The target was a CENP-V/GFA domain-containing protein from Cyanobacteriota, possibly a single domain of it, and the binder was a nanobody. All structures and binding effects described here were computed, and none was measured.

Target sequence: MSEQKIEHKGSCFCGQISYQVLGEPFWVGHCHCTNCQRFTGSAFLSGALFEKSNFTLLSGEPTKFKSSDWGERGFCSRCGSQLIYEDTRLPDYIAINLGNLDEPNDFSPQMHIWTSSKRQWVHLNDGLPEYPKDPPMEVPA

Starting nanobody: EVQLVESGGGVVQPGGSLRLSCVASRITIGFTLMAWYRQTPGNQRDWLATISVQDRTHYADSVKGRFTVSRDNAKNTVYLQMNSLRPEDTALYYCRDKFYGYWGQGTLVTVSS

Predicted structure:
């Protein structure tokens, strides 16, 4: 029978774009890479990775920007809120930003990645594991 | 290669308990959704329980209150504690990594008087 799926909702600042995600994320964390810094205009991005089939737009449609050979970032053209990230290397998945959630505290980041580009004026004291680049997960070659 | 190895299956009387283990290699269980399934001959694998990266647990109605999923990240191991076992729990039990889709080989649980 079906697995239980909890609903989580989020939106852009102006409310024009809204979405839902179902179930549990596959990853929750803080990314310090320079693309995340530039896209947000901030020190780092806090996000969660979900199966794309569990993501549904409820209203509006993000404007898409191809930020690298594999990455595409979605934002609201009215208010500028950054909402989603999709990666061609992970075609069945979509990342959302924790700050856009109706209940951002439903998820707790579990690590910092790409700390090789963390800004020196950011001082981490949360006790979470830090990885210079992607987390150490072995995948089939 | 990624491997998931289940153990702890065996023969137990109705009302008894077993603890299954799933030891993972070449994949970090704290970075993925792990789940337990079971299968009887001629049937599909039925989902039983999931433990998320947030340590939230979810259970199928047929096992809720009797089975508990947990993990030990230091041992890279996921557990299924099975209590109040019934004859209908007799099955081959599998753990699964839901991100990459790997399955273990399974461990047999037989509940009979």
């Amino acid at each position: 029978m079906s697995e239980q799926k909890i609903e989580h909702k989020g939106s852009c600042f102006c409310g024009q774009i809204s979405y839902q995600v179902l179930g549990e994320p596959f990853w929750v964390g803080h990314c310090h890479c320079t693309n995340c810094q530039r896209f947000t205009g901030s020190a780092f991005l806090s996000g969660a990775l979900f199966e794309k089939s569990n993501f549904t737009l409820l209203s509006g449609e993000p404007t898409k920007f191809k930020s690298s050979d594999w990455g595409e970032r979605g934002f609201c053209s009215r208010c500028g809120s950054q909402l989603i990230y999709e990666d061609t290397r992970l075609p069945d998945y979509i990342a959302i930003n924790l700050g856009n959630l109706d209940e951002p505290n439903d998820f707790s980041p579990q690590m910092h990645i790409w700390t090789s580009s963390k800004r020196q004026w950011v001082h981490l004291n949360d006790g979470l594991p830090e990885y210079p680049k992607d987390p150490p997960m072995e995948v089939p070659a | 290669e990624v491997q998931l190895v289940e153990s702890g299956g065996g023969v137990v009387q109705p009302g008894g308990s077993l603890r299954l283990s799933c030891v993972a290699s070449r994949i970090t269980i704290g970075f993925t959704l792990m789940a337990w399934y079971r299968q009887t001959p001629g049937n599909q694998r039925d989902w039983l329980a999931t433990i998320s990266v947030q340590d939230r647990t979810h259970y199928a109605d047929s096992v809720k209150g009797r089975f508990t999923v947990s993990r030990d990240n230091a041992k890279n191991t996921v557990y299924l504690q099975m209590n109040s076992l019934r004859p209908e729990d007799t099955a081959l039990y599998y753990c699964r990594d839901k991100f990459y889709g790997y399955w273990g080989q399974g461990t047999l649980v037989t509940v009979s008087s």

Residues are numbered sequentially along each chain, without an antibody numbering scheme. In the starting model, the binder's CDR1 lay against the target's C-terminal loop: Phe31 rested on target Met111, Tyr131 and Pro135 to Met137, and Thr28 hydrogen-bonded to the Pro136 backbone. CDR2 surrounded target Glu24, with hydrogen bonds from binder Ser52 and His58 and a salt bridge from Arg56. Binder Thr50 and Lys98 engaged target Glu3. In CDR3, Phe99 sat among target Phe26, Leu49, Leu90 and Tyr93, while Tyr100 leaned on target Met137.

Each trial was made on the baseline, the best design up to that point, and its replacements were carried forward only if the prediction improved.

## Trial 1: I29V

The thing to know about I29V was that it left the predicted interaction with the target about the same. Neither isoleucine nor valine at this CDR1 position made steady contact, which probably explains the indifference. Elsewhere, binder Val2 reached target Glu138, while Thr28 lost its hydrogen bond and Phe31 left target Tyr131.

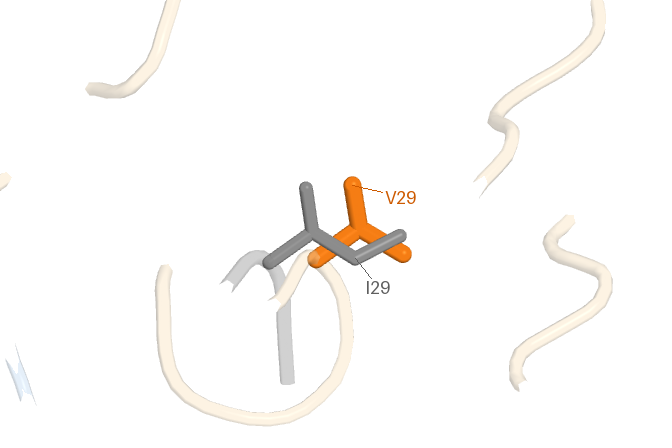
I29V, with no target residue close enough to draw; close-ups show the old side chain in gray, the new in orange and target residues in blue. Only one of the repeated predictions is pictured each time, with dashes for its possible hydrogen bonds; the discussion ignores those that don't recur across predictions.

## Trial 2: V53W

For the binder carrying V53W, predicted association was disfavored relative to the baseline. Val53 in CDR2 had nestled against target Phe26 and Gln110, with its backbone hydrogen-bonded to the latter. The variant could not be placed reliably, so crowding by the much larger indole was only a plausible guess.

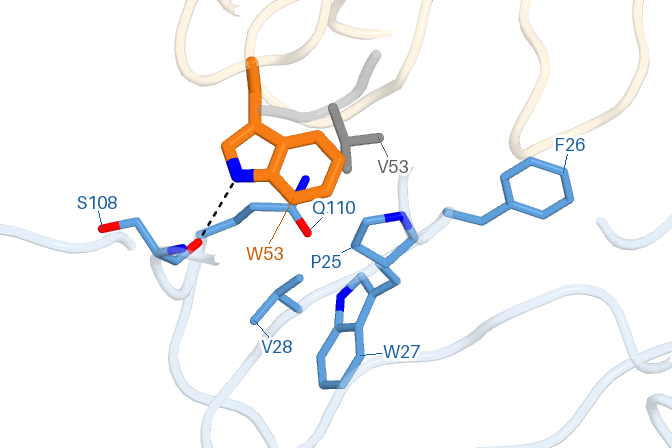
V53W beside target Pro25, Phe26, Trp27, Val28, Ser108 and Gln110.

## Trial 3: S52D

The S52D variant was predicted to be a weaker binder than the baseline. Ser52 in CDR2 had sat against target Glu24 and hydrogen-bonded to it, whereas the variant's position on the target was uncertain. Aspartate is larger and cannot normally donate that bond, so it may have fitted poorly, with like charges an added cost.

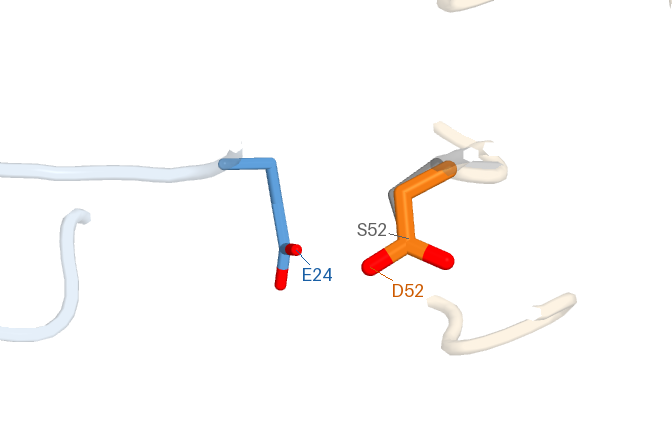
S52D near target Glu24, with the variant laid onto the baseline's pose.

## Trial 4: Y100F

Y100F left the modelled interaction essentially unchanged. Phenylalanine kept this CDR3 position against target Met137 and also touched Glu138, while binder Arg26 reached target Ala141. The tyrosine hydroxyl had shown no hydrogen bond to the target, so there was apparently little to lose. The baseline kept Tyr100.

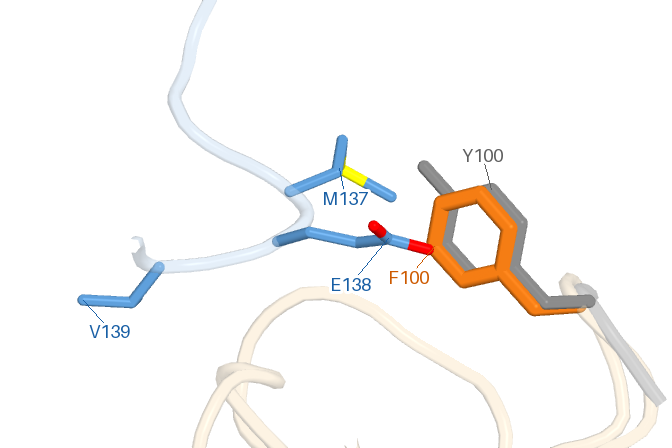
Y100F beside target Met137, Glu138 and Val139.

## Trial 5: T32H and L33I

With T32H and L33I together, predicted association was favored over the baseline, and both were carried forward. In CDR1, Thr32 had made no lasting contact, but His32 lay against target Met137. Ile33 covered target Glu24 and Phe26 as leucine had. Binder Thr28 lost its hydrogen bond, and Trp47 left target Ser2. The histidine's longer reach was a possible source of the gain, but the replacements were not separated.

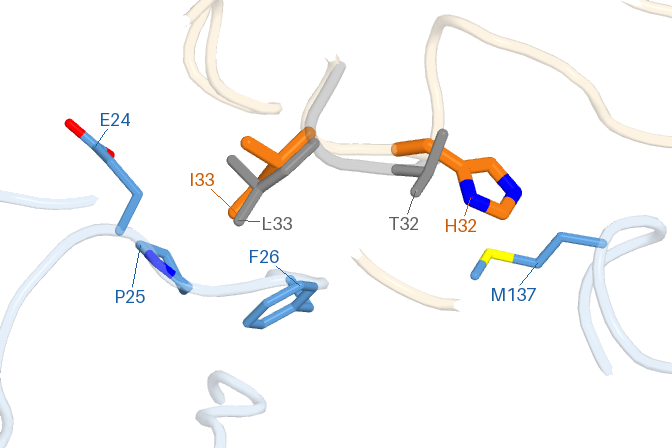
T32H and L33I with target Glu24, Pro25, Phe26 and Met137.

## Trial 6: F31Y and T50F

The variant with F31Y and T50F was predicted to bind more strongly, and it became the baseline. Tyr31 kept phenylalanine's contacts with target Met111 and Pro136, and added both packing and a hydrogen bond with target Tyr131. In CDR2, Phe50 gave up threonine's hydrogen bond to target Glu3 and settled against Glu24. Binder Lys98 lost its salt bridge to Glu3 and Ile33 left Glu24, while Trp47 regained target Ser2. The Glu3 contacts thus seemed expendable, though this trial could not divide the credit between the replacements.

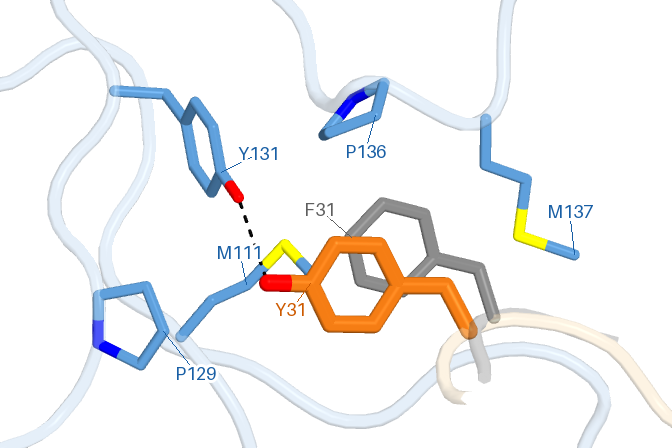
F31Y among target Met111, Pro129, Tyr131, Pro136 and Met137.

## Trial 7: S52E and V53H

The main point about S52E with V53H was that the pair greatly weakened the predicted interaction. Binder Ser52 had hydrogen-bonded to target Glu24, and Val53 had fitted against target Pro25, Phe26 and Gln110. No dependable pose emerged for the variant. Enlarging two adjacent side chains may have crowded CDR2, but neither could be blamed alone.

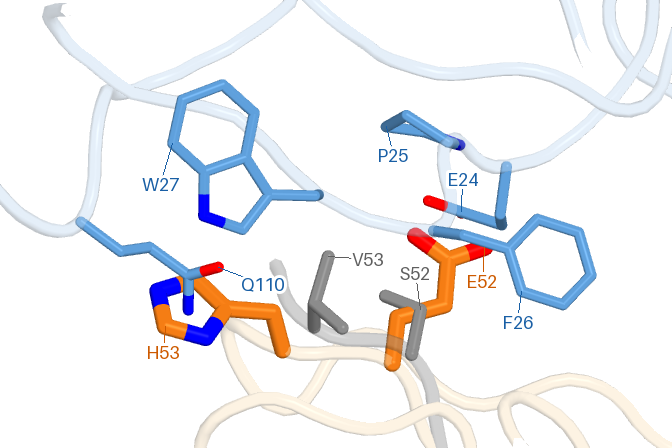
S52E and V53H laid onto the baseline's pose, near target Glu24, Pro25, Phe26, Trp27 and Gln110.

## Trial 8: S52H

For the binder carrying S52H, computed association was heavily disfavored, and its placement was again uncertain. Histidine can donate a hydrogen bond and is not acidic, so repulsion from target Glu24 could not explain every loss at binder position 52. All the residues tried there were larger than serine, which suggested a shortage of room.

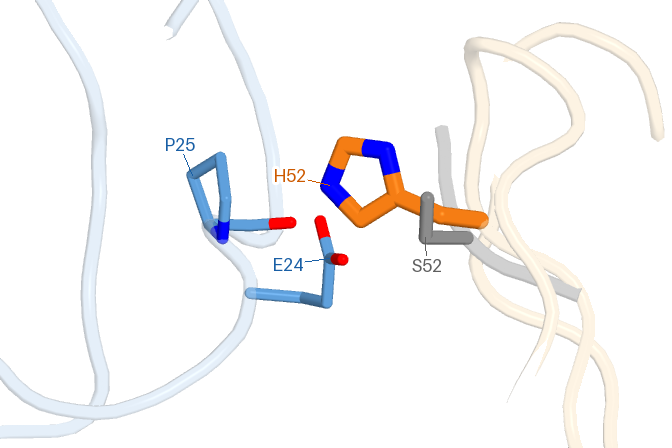
S52H laid onto the baseline's pose, near target Glu24 and Pro25.

## Trial 9: T28I

The T28I variant was a stronger binder in the prediction and became the baseline. By this stage, Thr28 in CDR1 had no steady contact. Isoleucine lay against target Pro136 and Val139, and binder Trp47 left target Ser2. Swapping a hydroxyl for more hydrocarbon probably suited these nonpolar neighbors.

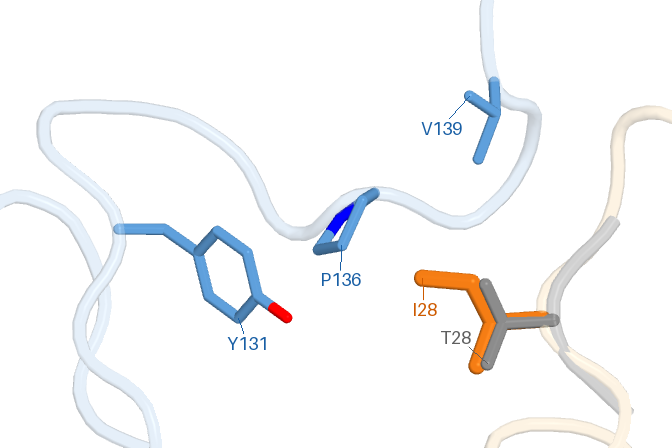
T28I beside target Tyr131, Pro136 and Val139.

## Trial 10: Y31M

Y31M turned out to weaken the predicted interaction sharply. Methionine still touched target Met111, Tyr131 and Pro136, but lost the hydrogen bond to Tyr131. Binder Val53 regained its backbone bond to target Gln110. Touching the same neighbors seemed insufficient, perhaps because a flexible chain supplied neither a flat ring nor a hydroxyl.

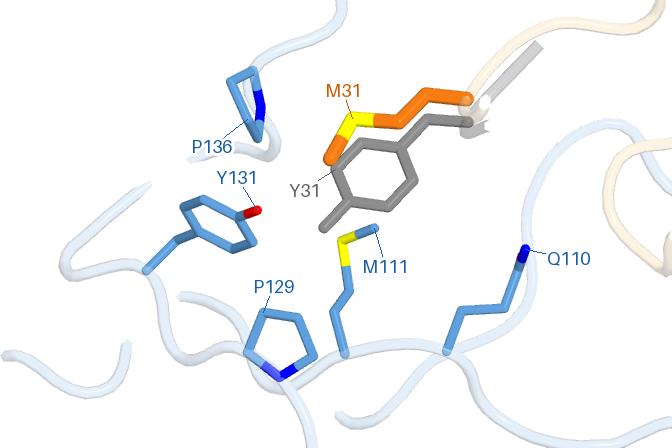
Y31M among target Gln110, Met111, Pro129, Tyr131 and Pro136.

## Trial 11: R26K and Y31L

With R26K and Y31L, modelled association fell far below the baseline. Arg26 in CDR1 had hydrogen-bonded to the target's Val139 backbone and lain along Pro140 and Ala141, whereas lysine only grazed Glu138. Leu31 retained only target Met111. Binder Val2, Ile28 and His32 also lost contacts with target Glu138, Val139 and Met137, respectively. The hold on the target's tail appeared to loosen broadly, and either replacement could have contributed.

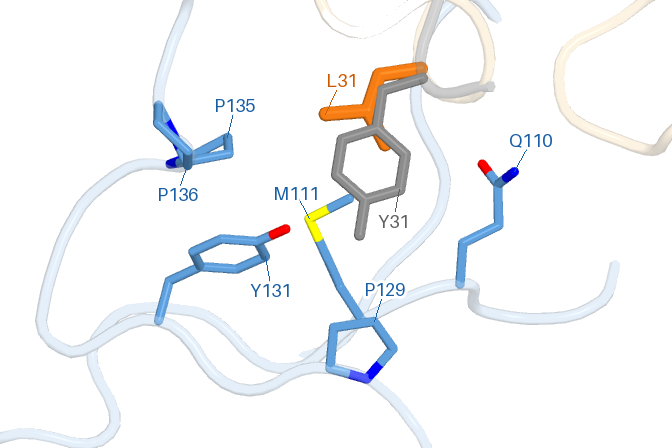
Y31L among target Gln110, Met111, Pro129, Tyr131, Pro135 and Pro136.

## Trial 12: Y31R

The Y31R variant was predicted to be a far weaker binder. Arginine hydrogen-bonded to target Tyr131 and the Pro136 backbone, but lost tyrosine's packing on those residues and Met111. Binder His32 lost its bond to the target's Met137 backbone, and framework contacts with target Glu138 and Met1 disappeared. Hydrogen bonding apparently could not stand in for an aromatic ring on this largely nonpolar patch.

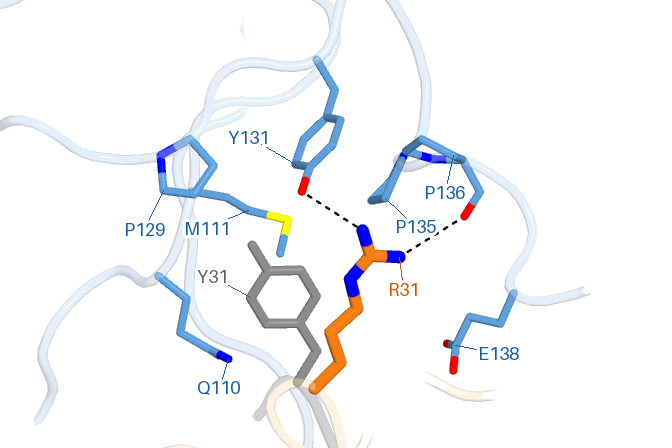
Y31R among target Gln110, Met111, Pro129, Tyr131, Pro135, Pro136 and Glu138.

## Trial 13: R26H and I33L

The notable thing about R26H with I33L was how little the predicted interaction changed. His26 preserved the backbone-to-backbone bond with target Val139 and lay along Val139 to Ala141, with a hydrogen bond to the Ala141 backbone. Leu33 met target Phe26 as isoleucine had. Both positions seemed tolerant, although offsetting effects remained possible. Neither replacement was kept.

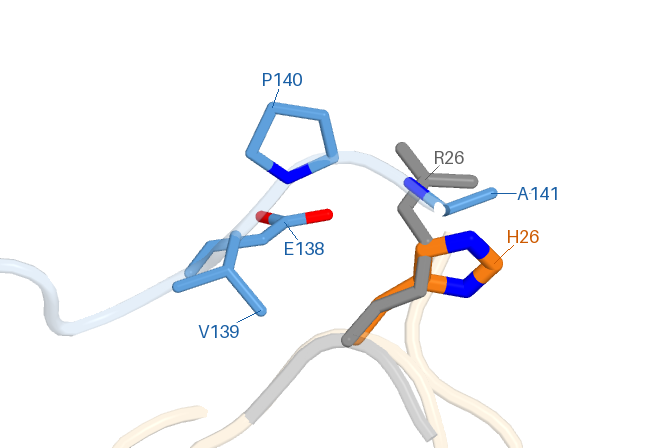
R26H along target Glu138, Val139, Pro140 and Ala141.

## Trial 14: Y31F

For the binder carrying Y31F, predicted association was disfavored relative to the baseline. The ring still met target Met111, Tyr131 and Pro136, but the hydrogen bond to Tyr131 was gone. Elsewhere, binder Val53 gained target Pro25 and Asp61 left target Met1. This reversal isolated the hydroxyl and suggested that it mattered. The loss was smaller than with methionine or arginine, implying that the ring contributed too.

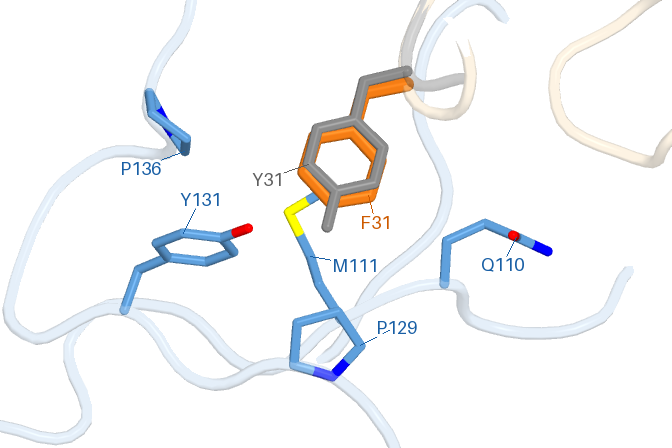
Y31F among target Gln110, Met111, Pro129, Tyr131 and Pro136.

## Trial 15: F50V

The F50V variant was expected to bind more weakly than the baseline. Phe50 had rested on target Glu24, but valine made no steady contact. Binder His58 also stopped packing against Glu24, and Asp61 left target Met1. A new salt bridge from binder Arg26 to target Glu138 did not compensate. Valine was probably too short to cover the glutamate side chain.

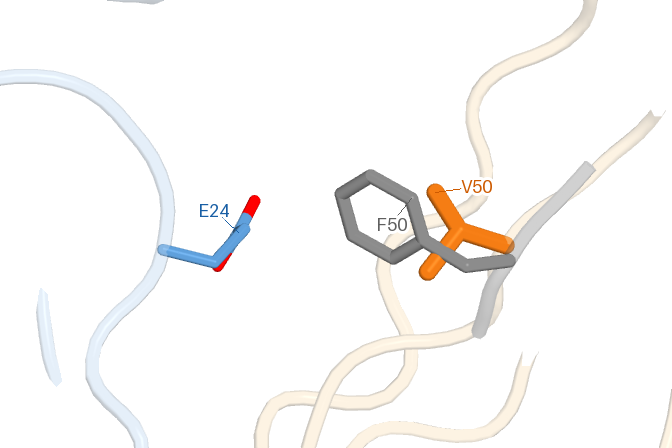
F50V near target Glu24.

## Trial 16: Y100F

The thing to know about Y100F on this baseline was that it strengthened the predicted interaction, and it was kept. Both rings lay against target Met137 and Glu138, and the only other change was binder Asp61 leaving target Met1. The contacts explained neither the gain nor why the same replacement had been neutral in trial 4.

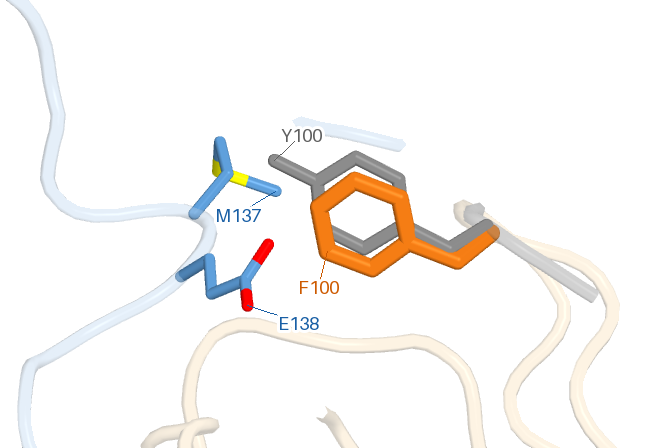
Y100F beside target Met137 and Glu138.

## The final design

The best design carried T28I, F31Y, T32H, L33I, T50F and Y100F. It was predicted to bind far better than the starting nanobody, with a confidently modelled interface.

Final sequence: EVQLVESGGGVVQPGGSLRLSCVASRIIIGYHIMAWYRQTPGNQRDWLAFISVQDRTHYADSVKGRFTVSRDNAKNTVYLQMNSLRPEDTALYYCRDKFFGYWGQGTLVTVSS

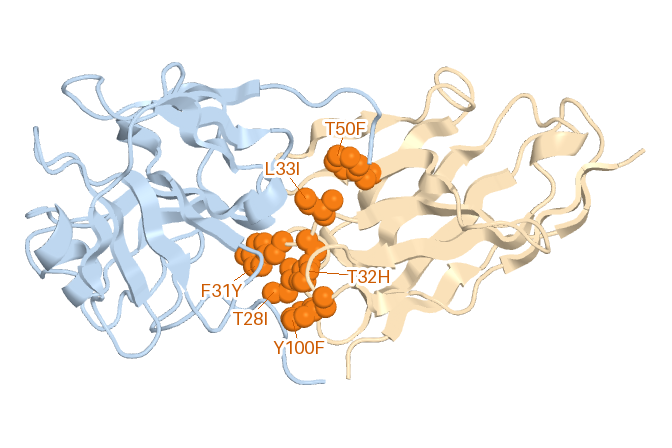
The final complex, with the target in pale blue, the binder in pale orange and side chains that differ from the start as orange spheres.

## What this target wants

Along the target's C-terminal loop, the predictions favored tyrosine at binder position 31, with its ring against target Met111 and Pro136 and its hydroxyl bonded to Tyr131. They also favored nonpolar Ile28 against target Pro136 and Val139. Binder His32, introduced only alongside Ile33, and Phe100, helpful only in the later background, flanked target Met137. Arginine or histidine at binder position 26 maintained the backbone pairing with target Val139.

Around target Glu24, the predictions favored a small serine at binder position 52 and phenylalanine over valine at 50. Binder Val53, Phe99 and a branched aliphatic residue at 33 covered target Phe26. Binder Gln54, Arg56, His58 and Phe99 held their places in the interface but were never varied.

The changes to avoid, by these predictions, were enlarging binder positions 52 or 53, shrinking Phe50, and removing either the ring or the hydroxyl of Tyr31.